# Editing a minibinder against a Cryobacterium thioredoxin family protein

The surface covered by the binder ran from the end of a target helix, across a largely hydrophobic loop, to a strand with backbone groups available for hydrogen bonding. The target was a thioredoxin family protein from Cryobacterium, and the binder a three-helix design of 65 residues. All structures and binding outcomes described here were computed, not measured.

Target sequence: MTRIILLTQASCVSCEQAKIALARLALEFPLEVEEIPLGSETGRALALRHAVAFAPGVLVDGALFSYGRLPEKKLRHQLSQLVKMTGAARIGASE

Starting binder: SEDEELFREFIRRGLDEHGMTPEEVLRQFLVNMGLDPEEFPLPLDDPEAEMRGMRRAFRAARARR

Structure prediction before any mutation:
């Protein structure tokens, strides 16, 4: 399960596009998506910690992936790599 | 440097992913953090001094309580 934090703002076209992209990716990968308003205390703290200049901010498993847009093809590639790592680790751990 | 690496990546993302100059992306960050960009004047005739000023502004924004 990959944890996604999406930092959003009101009246943000790129944020809506990011939500649509995440909905598509959730059909392909096990995602847990949490939306946090950038203007909230929590959202501002995350933006300061990760240097998110403007919405949408995209964190993947606690690391900054992108800000300002969600590059869907790049995220799909990263999620695919995480599945390969998790699958390999699971096989090794079963032994 | 952990802050220095974060600043370099912040600037790189603004340019590479959004076509924004360092000044443009820093301005947006300051506004979104509730700071006034006019409080962080940049020397326009010296690129290294401009970059140092932007790094200082970046650190000040992140140090906000």
């Amino acid at each position: 399960m990959t944890r996604i934090i999406l930092l959003t703002q009101a009246s943000c076209v790129s944020c809506e596009q990011a939500k649509i992209a995440l909905a598509r990716l959730a059909l392909e990968f096990p995602l847990e998506v949490e939306e946090i308003p950038l203007g909230s205390e929590t959202g501002r703290a995350l933006a300061l910690r990760h240097a998110v200049a403007f919405a949408p901010g995209v964190l993947v498993d606690g690391a900054l992936f992108s800000y300002g847009r969600l590059p869907e093809k790049k995220l799909r590639h990263q999620l695919s790599q995480l599945v390969k790592m998790t699958g390999a680790a699971r096989i090794g751990a079963s032994e | 440097s952990e802050d220095e690496e974060l600043f370099r990546e912040f600037i790189r993302r603004g340019l590479d992913e959004h076509g924004m100059t360092p000044e443009e992306v820093l301005r947006q960050f300051l506004v979104n953090m509730g700071l006034d960009p006019e409080e962080f004047p940049l020397p326009l005739d010296d690129p290294e001094a401009e970059m140092r000023g932007m790094r200082r502004a970046f650190r000040a924004a992140r140090a906000r309580r």

Binder helix 1 lay along the target strand around Y67, helix 2 covered the target loop from A51 to F54, and helix 3 reached target L48 and A51. Each mutant was made from the current lead, initially the starting binder, and compared with it.

## Q28F+M33Q

The helix 2 mutant Q28F+M33Q ranked worse. Binder Q28 had rested against target F54, and binder M33 against target A47 and L48. A polar amide may have suited the latter patch poorly, but the mutant could not be placed reliably and neither edit was isolated.

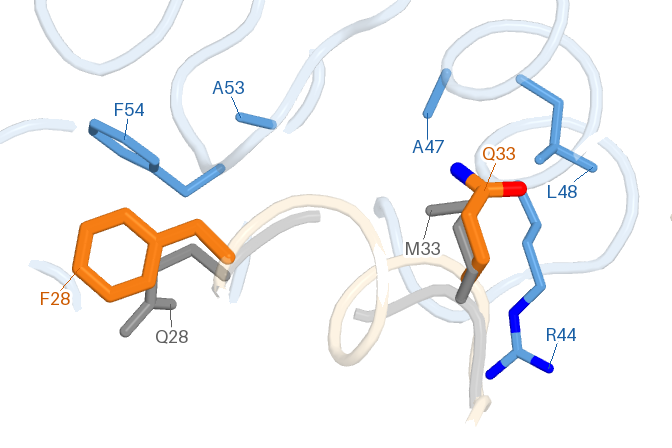
Q28F+M33Q laid onto the earlier pose near target A47, L48 and F54, with old side chains gray, new ones orange and target residues blue. Here and below, any dashes link polar atoms that lie close in one sampled model; a bond that most other predictions lack is treated as absent in the text.

## R62K+R64H

R62K+R64H, in helix 3, also ranked worse. Binder R62 had hydrogen-bonded to the backbone of target L48, a residue that binder R64 only grazed. The shorter lysine might have served less well there, although no dependable pose was available to check this.

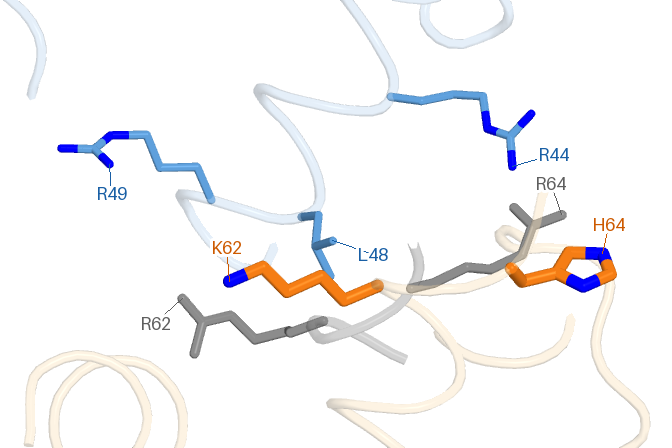
R62K+R64H beside target R44, L48 and R49.

## H18W+V25L

With H18W+V25L, the design ranked far worse. Binder H18, in helix 1, had contacted target F54, Y67 and G68 and hydrogen-bonded to the Y67 backbone, while V25 in helix 2 touched the same tyrosine. Both edits added bulk, so crowding was plausible, but the binding mode was uncertain.

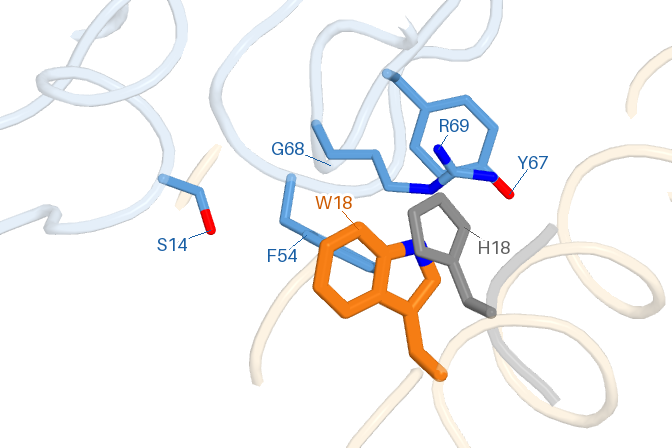
H18W with target F54, Y67, G68 and R69.

## G14L

The single edit G14L ranked far worse. This helix 1 glycine had come close enough to target Y67 to hydrogen-bond through its own backbone. A leucine side chain probably obstructed that approach, and no convincing complex emerged.

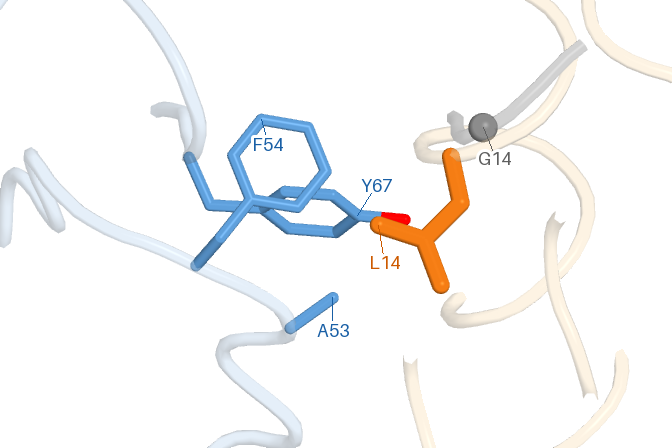
G14L superimposed on the earlier pose, with target A53, F54 and Y67.

## F10M+Q28R

F10M+Q28R ranked better and became the current lead. In helix 1, M10 kept the phenylalanine's contacts with target A51, A53 and Y67, including the hydrogen bond from its backbone to Y67. In helix 2, R28 still lay against target F54.

Elsewhere, binder L6, N32 and R62 gained packing against target H50, L38 and L48, respectively. Binder V25 left target Y67, and binder F29 and F58 left target A51. A flexible methionine may have let the helices settle differently, but the gain could have come from either edit.

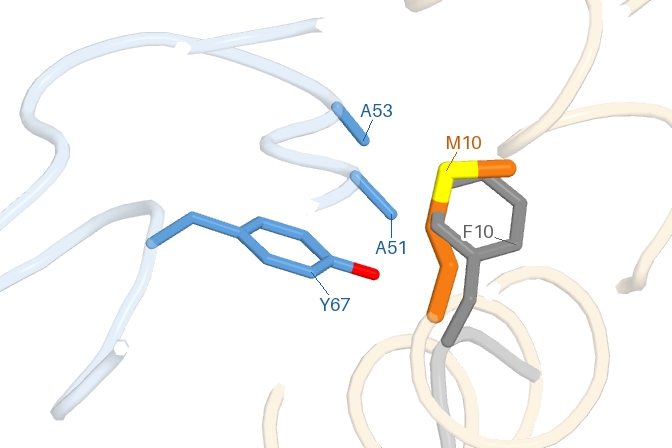
F10M among target A51, A53 and Y67.

## G14D+M20L

Against the new lead, G14D+M20L ranked far worse. No trustworthy pose remained to show the fate of binder G14's bond to target Y67, or of the contact between binder loop residue M20 and target F54. As with G14L, I suspected a lack of room at position 14, here compounded by charge.

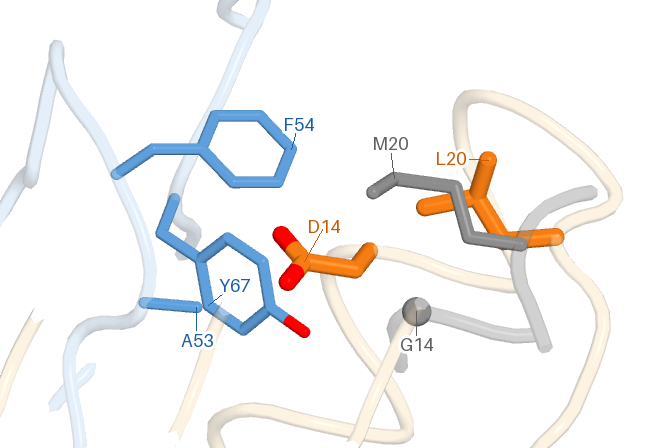
G14D+M20L laid onto the earlier pose, near target A53, F54 and Y67.

## R13W+N32P

R13W+N32P ranked far worse too, and its placement was unresolved. Binder R13, in helix 1, had hydrogen-bonded to the backbone of target L64 and F65, and N32, in helix 2, to target Q9 and the A53 backbone. Tryptophan lacks arginine's array of donors, while proline removes the amide and tends to disrupt helices, so either could have been responsible.

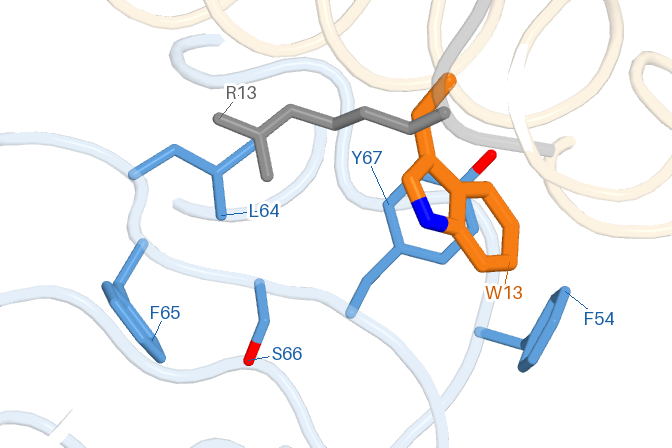
R13W superimposed on the earlier pose, beside target L64, F65, S66 and Y67.

## M10Y

M10Y ranked far worse than the current lead. Binder M10 had sat among target A51, A53 and Y67, and the mutant had no reliable pose. Since phenylalanine had fitted here in the starting design, the likelier difficulty was tyrosine's hydroxyl, which is costly to bury without a partner.

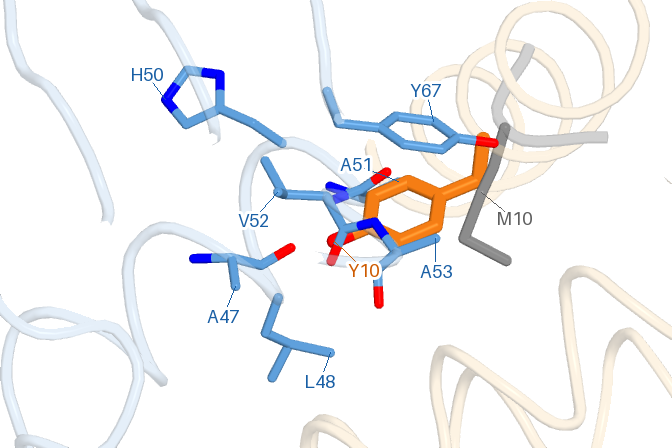
M10Y laid onto the earlier pose, with target A51, A53 and Y67.

## L6R

L6R left the ranking about the same and was not kept. In helix 1, the leucine's packing against target H50 and A51 gave way to a hydrogen bond from arginine to the target R49 backbone. The two kinds of interaction may have roughly balanced.

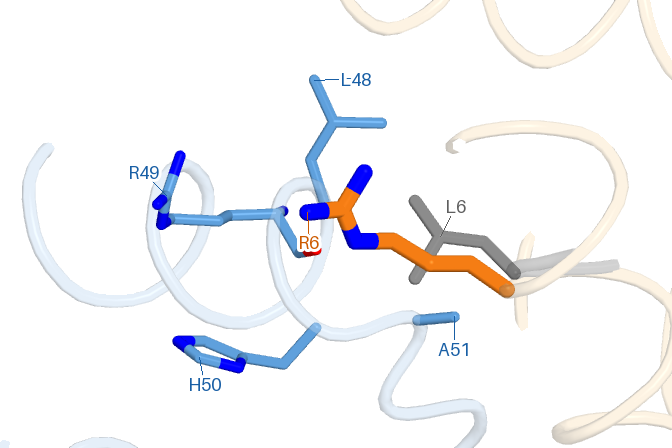
L6R next to target R49, H50 and A51.

## H18Y

The H18Y mutant ranked worse. Tyrosine kept the contacts with target F54 and G68 and the bond to the Y67 backbone, and added a bond to the target R69 backbone. It lost its packing against target Y67, as binder L6 did against target H50. Accommodating the larger ring perhaps cost more than the new bond returned.

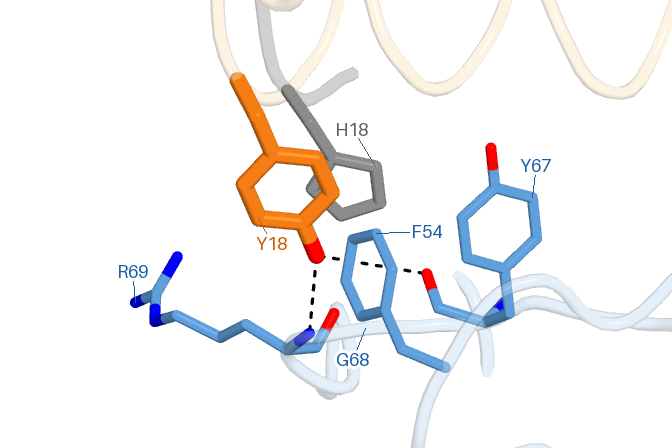
H18Y beside target F54, Y67, G68 and R69.

## R13L+N32L

Together, R13L+N32L ranked far worse. Binder L13 still leaned on target L64 and Y67 but lost the hydrogen bonds to the strand. Binder L32 lost the bonds to target Q9 and A53 and merely brushed its surroundings. Binder L6 and M33 also slipped off target A51 and R44, respectively. Hydrocarbon apparently could not replace polar groups at one or both edited positions.

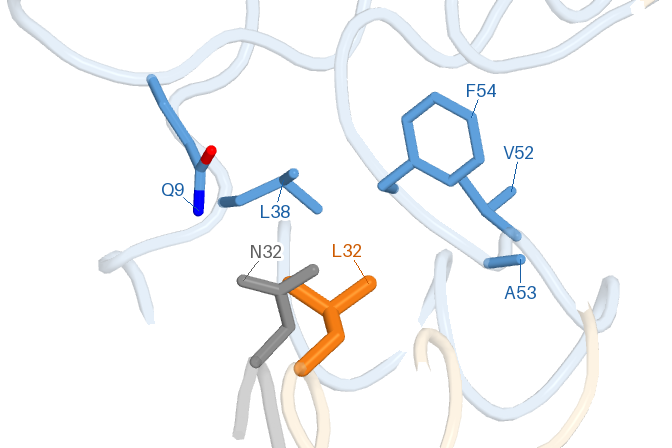
N32L with target Q9, L38, V52, A53 and F54.

## F29Y+M33F

F29Y+M33F, in helix 2, ranked worse. Binder Y29 kept target A53 but lost L48, while binder F33 added target A47 to its contacts with R44 and L48. Helix 3 regained its contact with target A51 and its bond to the L48 backbone. However, binder N32 lost its packing against target L38 and its bond to A53, suggesting that the bulkier pair displaced a useful neighbor.

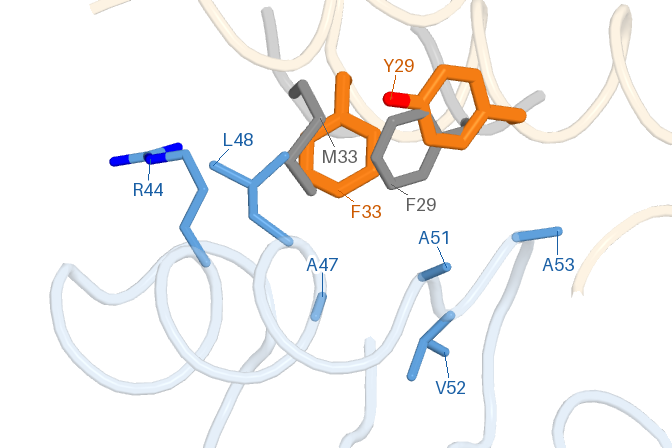
F29Y+M33F facing target R44, A47, L48 and A53.

## N32W

With N32W alone, the design ranked far worse and could not be positioned with confidence. The small amide had bridged target Q9 and the A53 backbone beside L38, an arrangement that a bulky indole was unlikely to reproduce.

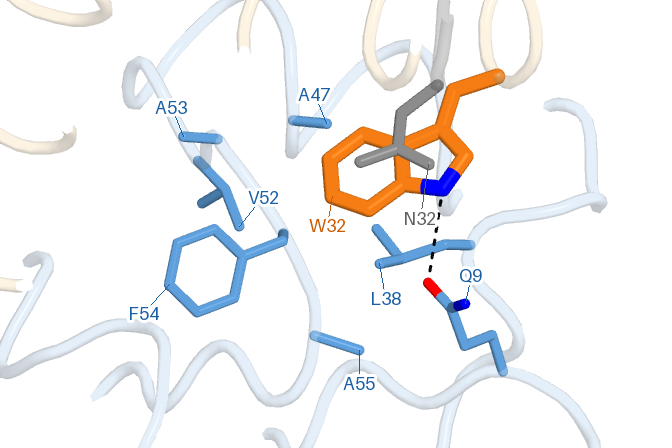
N32W near target Q9, L38 and A53.

## N32L

N32L likewise ranked far worse, leaving no well-defined complex. Leucine is close to asparagine in size, so the result pointed to a need for the hydrogen bonds to target Q9 and A53. This edit was enough for a large loss without R13L, whose own effect remained unknown.

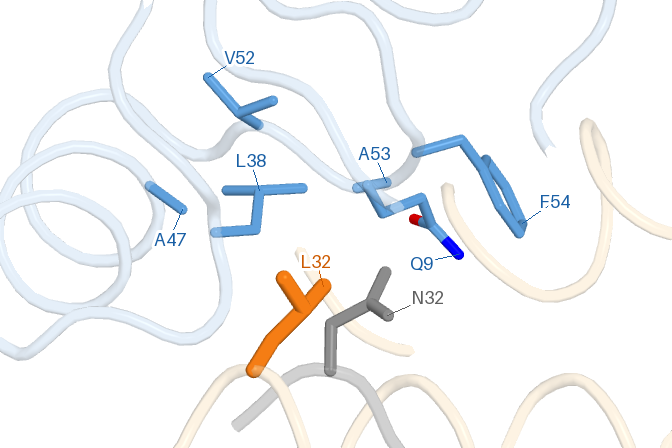
N32L among target Q9, L38, A47 and A53.

## L6Y+R62E

The pair L6Y+R62E ranked worse. Binder Y6 stayed on target A51 and traded its H50 contact for a hydrogen bond to the target L48 backbone. Binder E62 hardly reached L48, where arginine had packed. Glutamate's shorter reach may have mattered, though the two edits were not separated.

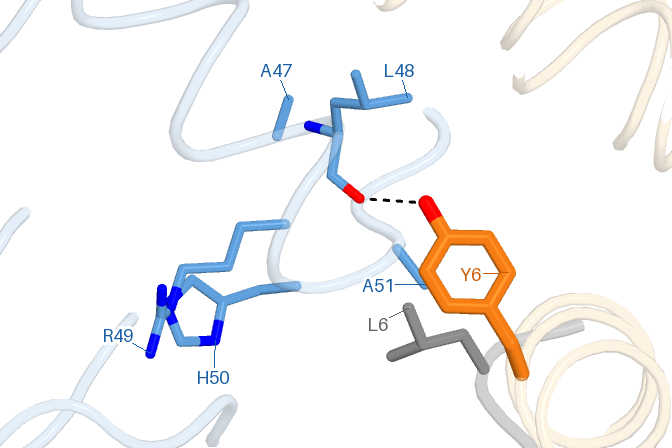
L6Y beside target L48, H50 and A51.

## H18W+M20T

H18W+M20T ranked worse than the current lead. Binder W18 touched target F54, G68 and R69 but no longer engaged Y67, and binder T20 made no lasting target contact. Excess bulk at position 18, or the loss of methionine's cover over target F54, could have explained the drop.

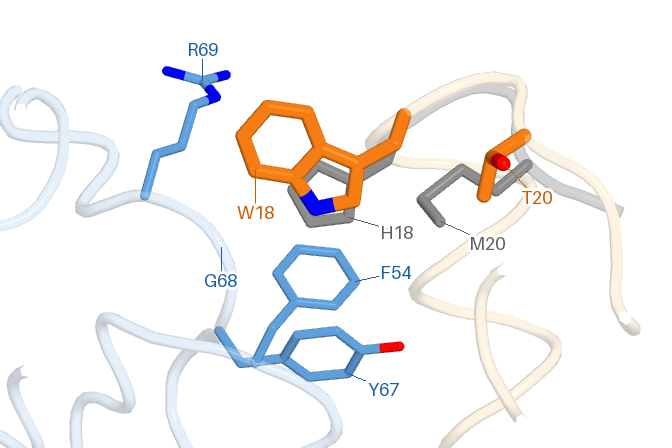
H18W+M20T with target F54, Y67, G68 and R69.

## F29I

F29I ranked far worse. The binder's phenyl ring had spanned target L48 and A53. Isoleucine, shorter and branched near the backbone, probably could not fill that space, although the predicted complex was too uncertain to show it.

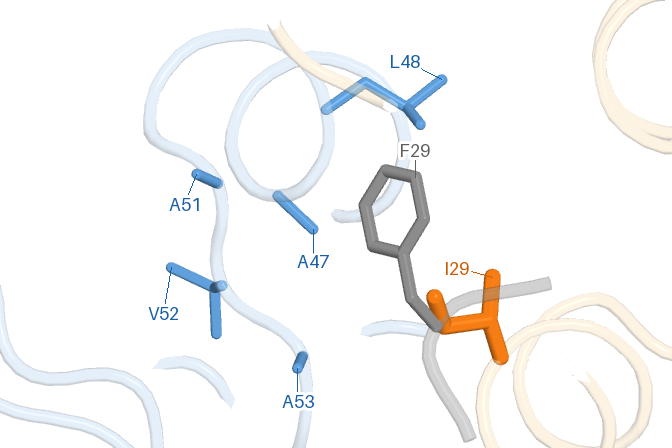
F29I facing target L48, A51, V52 and A53.

## H18V

H18V ranked better and was carried forward. Valine kept only the contact with target F54, giving up G68 and both the packing and the hydrogen bond at Y67. Meanwhile, the backbone of binder E17 gained a hydrogen bond to target R69, and binder F29 and F58 returned to target A51. Binder L6 lost target H50, and binder F29 lost target L48. The smaller side chain may have allowed a better overall seating, and the histidine's hydrogen bond was evidently dispensable.

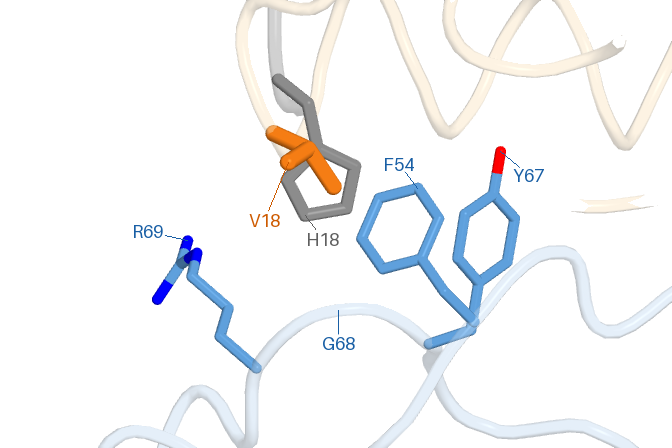
H18V near target F54, Y67, G68 and R69.

## The final design: F10M+H18V+Q28R

The best design overall carried F10M+H18V+Q28R. It ranked far better than the start, with a confidently predicted interface.

Final binder: SEDEELFREMIRRGLDEVGMTPEEVLRRFLVNMGLDPEEFPLPLDDPEAEMRGMRRAFRAARARR

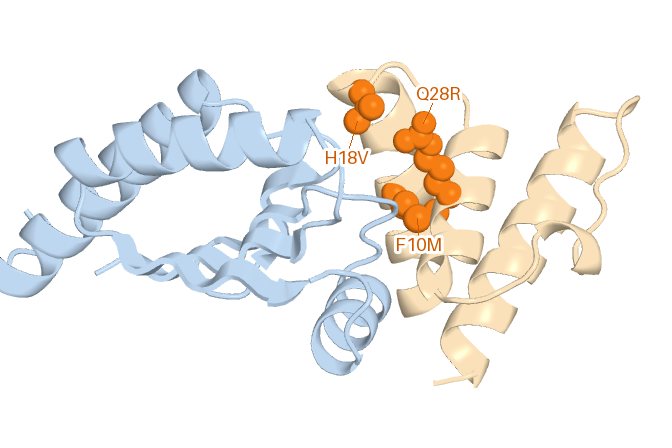
The whole final complex, with the target pale blue, the binder pale orange and the side chains changed by F10M+H18V+Q28R as orange spheres.

## What this target wanted from a binder

The predictions favored a close hydrophobic fit over target A51 to F54 and Y67. On the binder, that meant glycine at 14, methionine at 10 (introduced together with arginine at 28), phenylalanine at 29 and a compact valine at 18, which joined M20 and R28 around target F54.

Among polar contacts, the clearest preference was for binder N32, bonded to target Q9 and the A53 backbone. The final model also retained binder R13's bonds to the target strand and binder E17's salt bridge to target K74, though neither was tested alone. Binder M33 and R62 engaged the target helix around L48, while binder position 6 tolerated arginine.

The predictions disfavored adding a side chain at binder position 14, tyrosine at 10, larger aromatics at 18, isoleucine at 29 and every replacement tried for the amide at 32.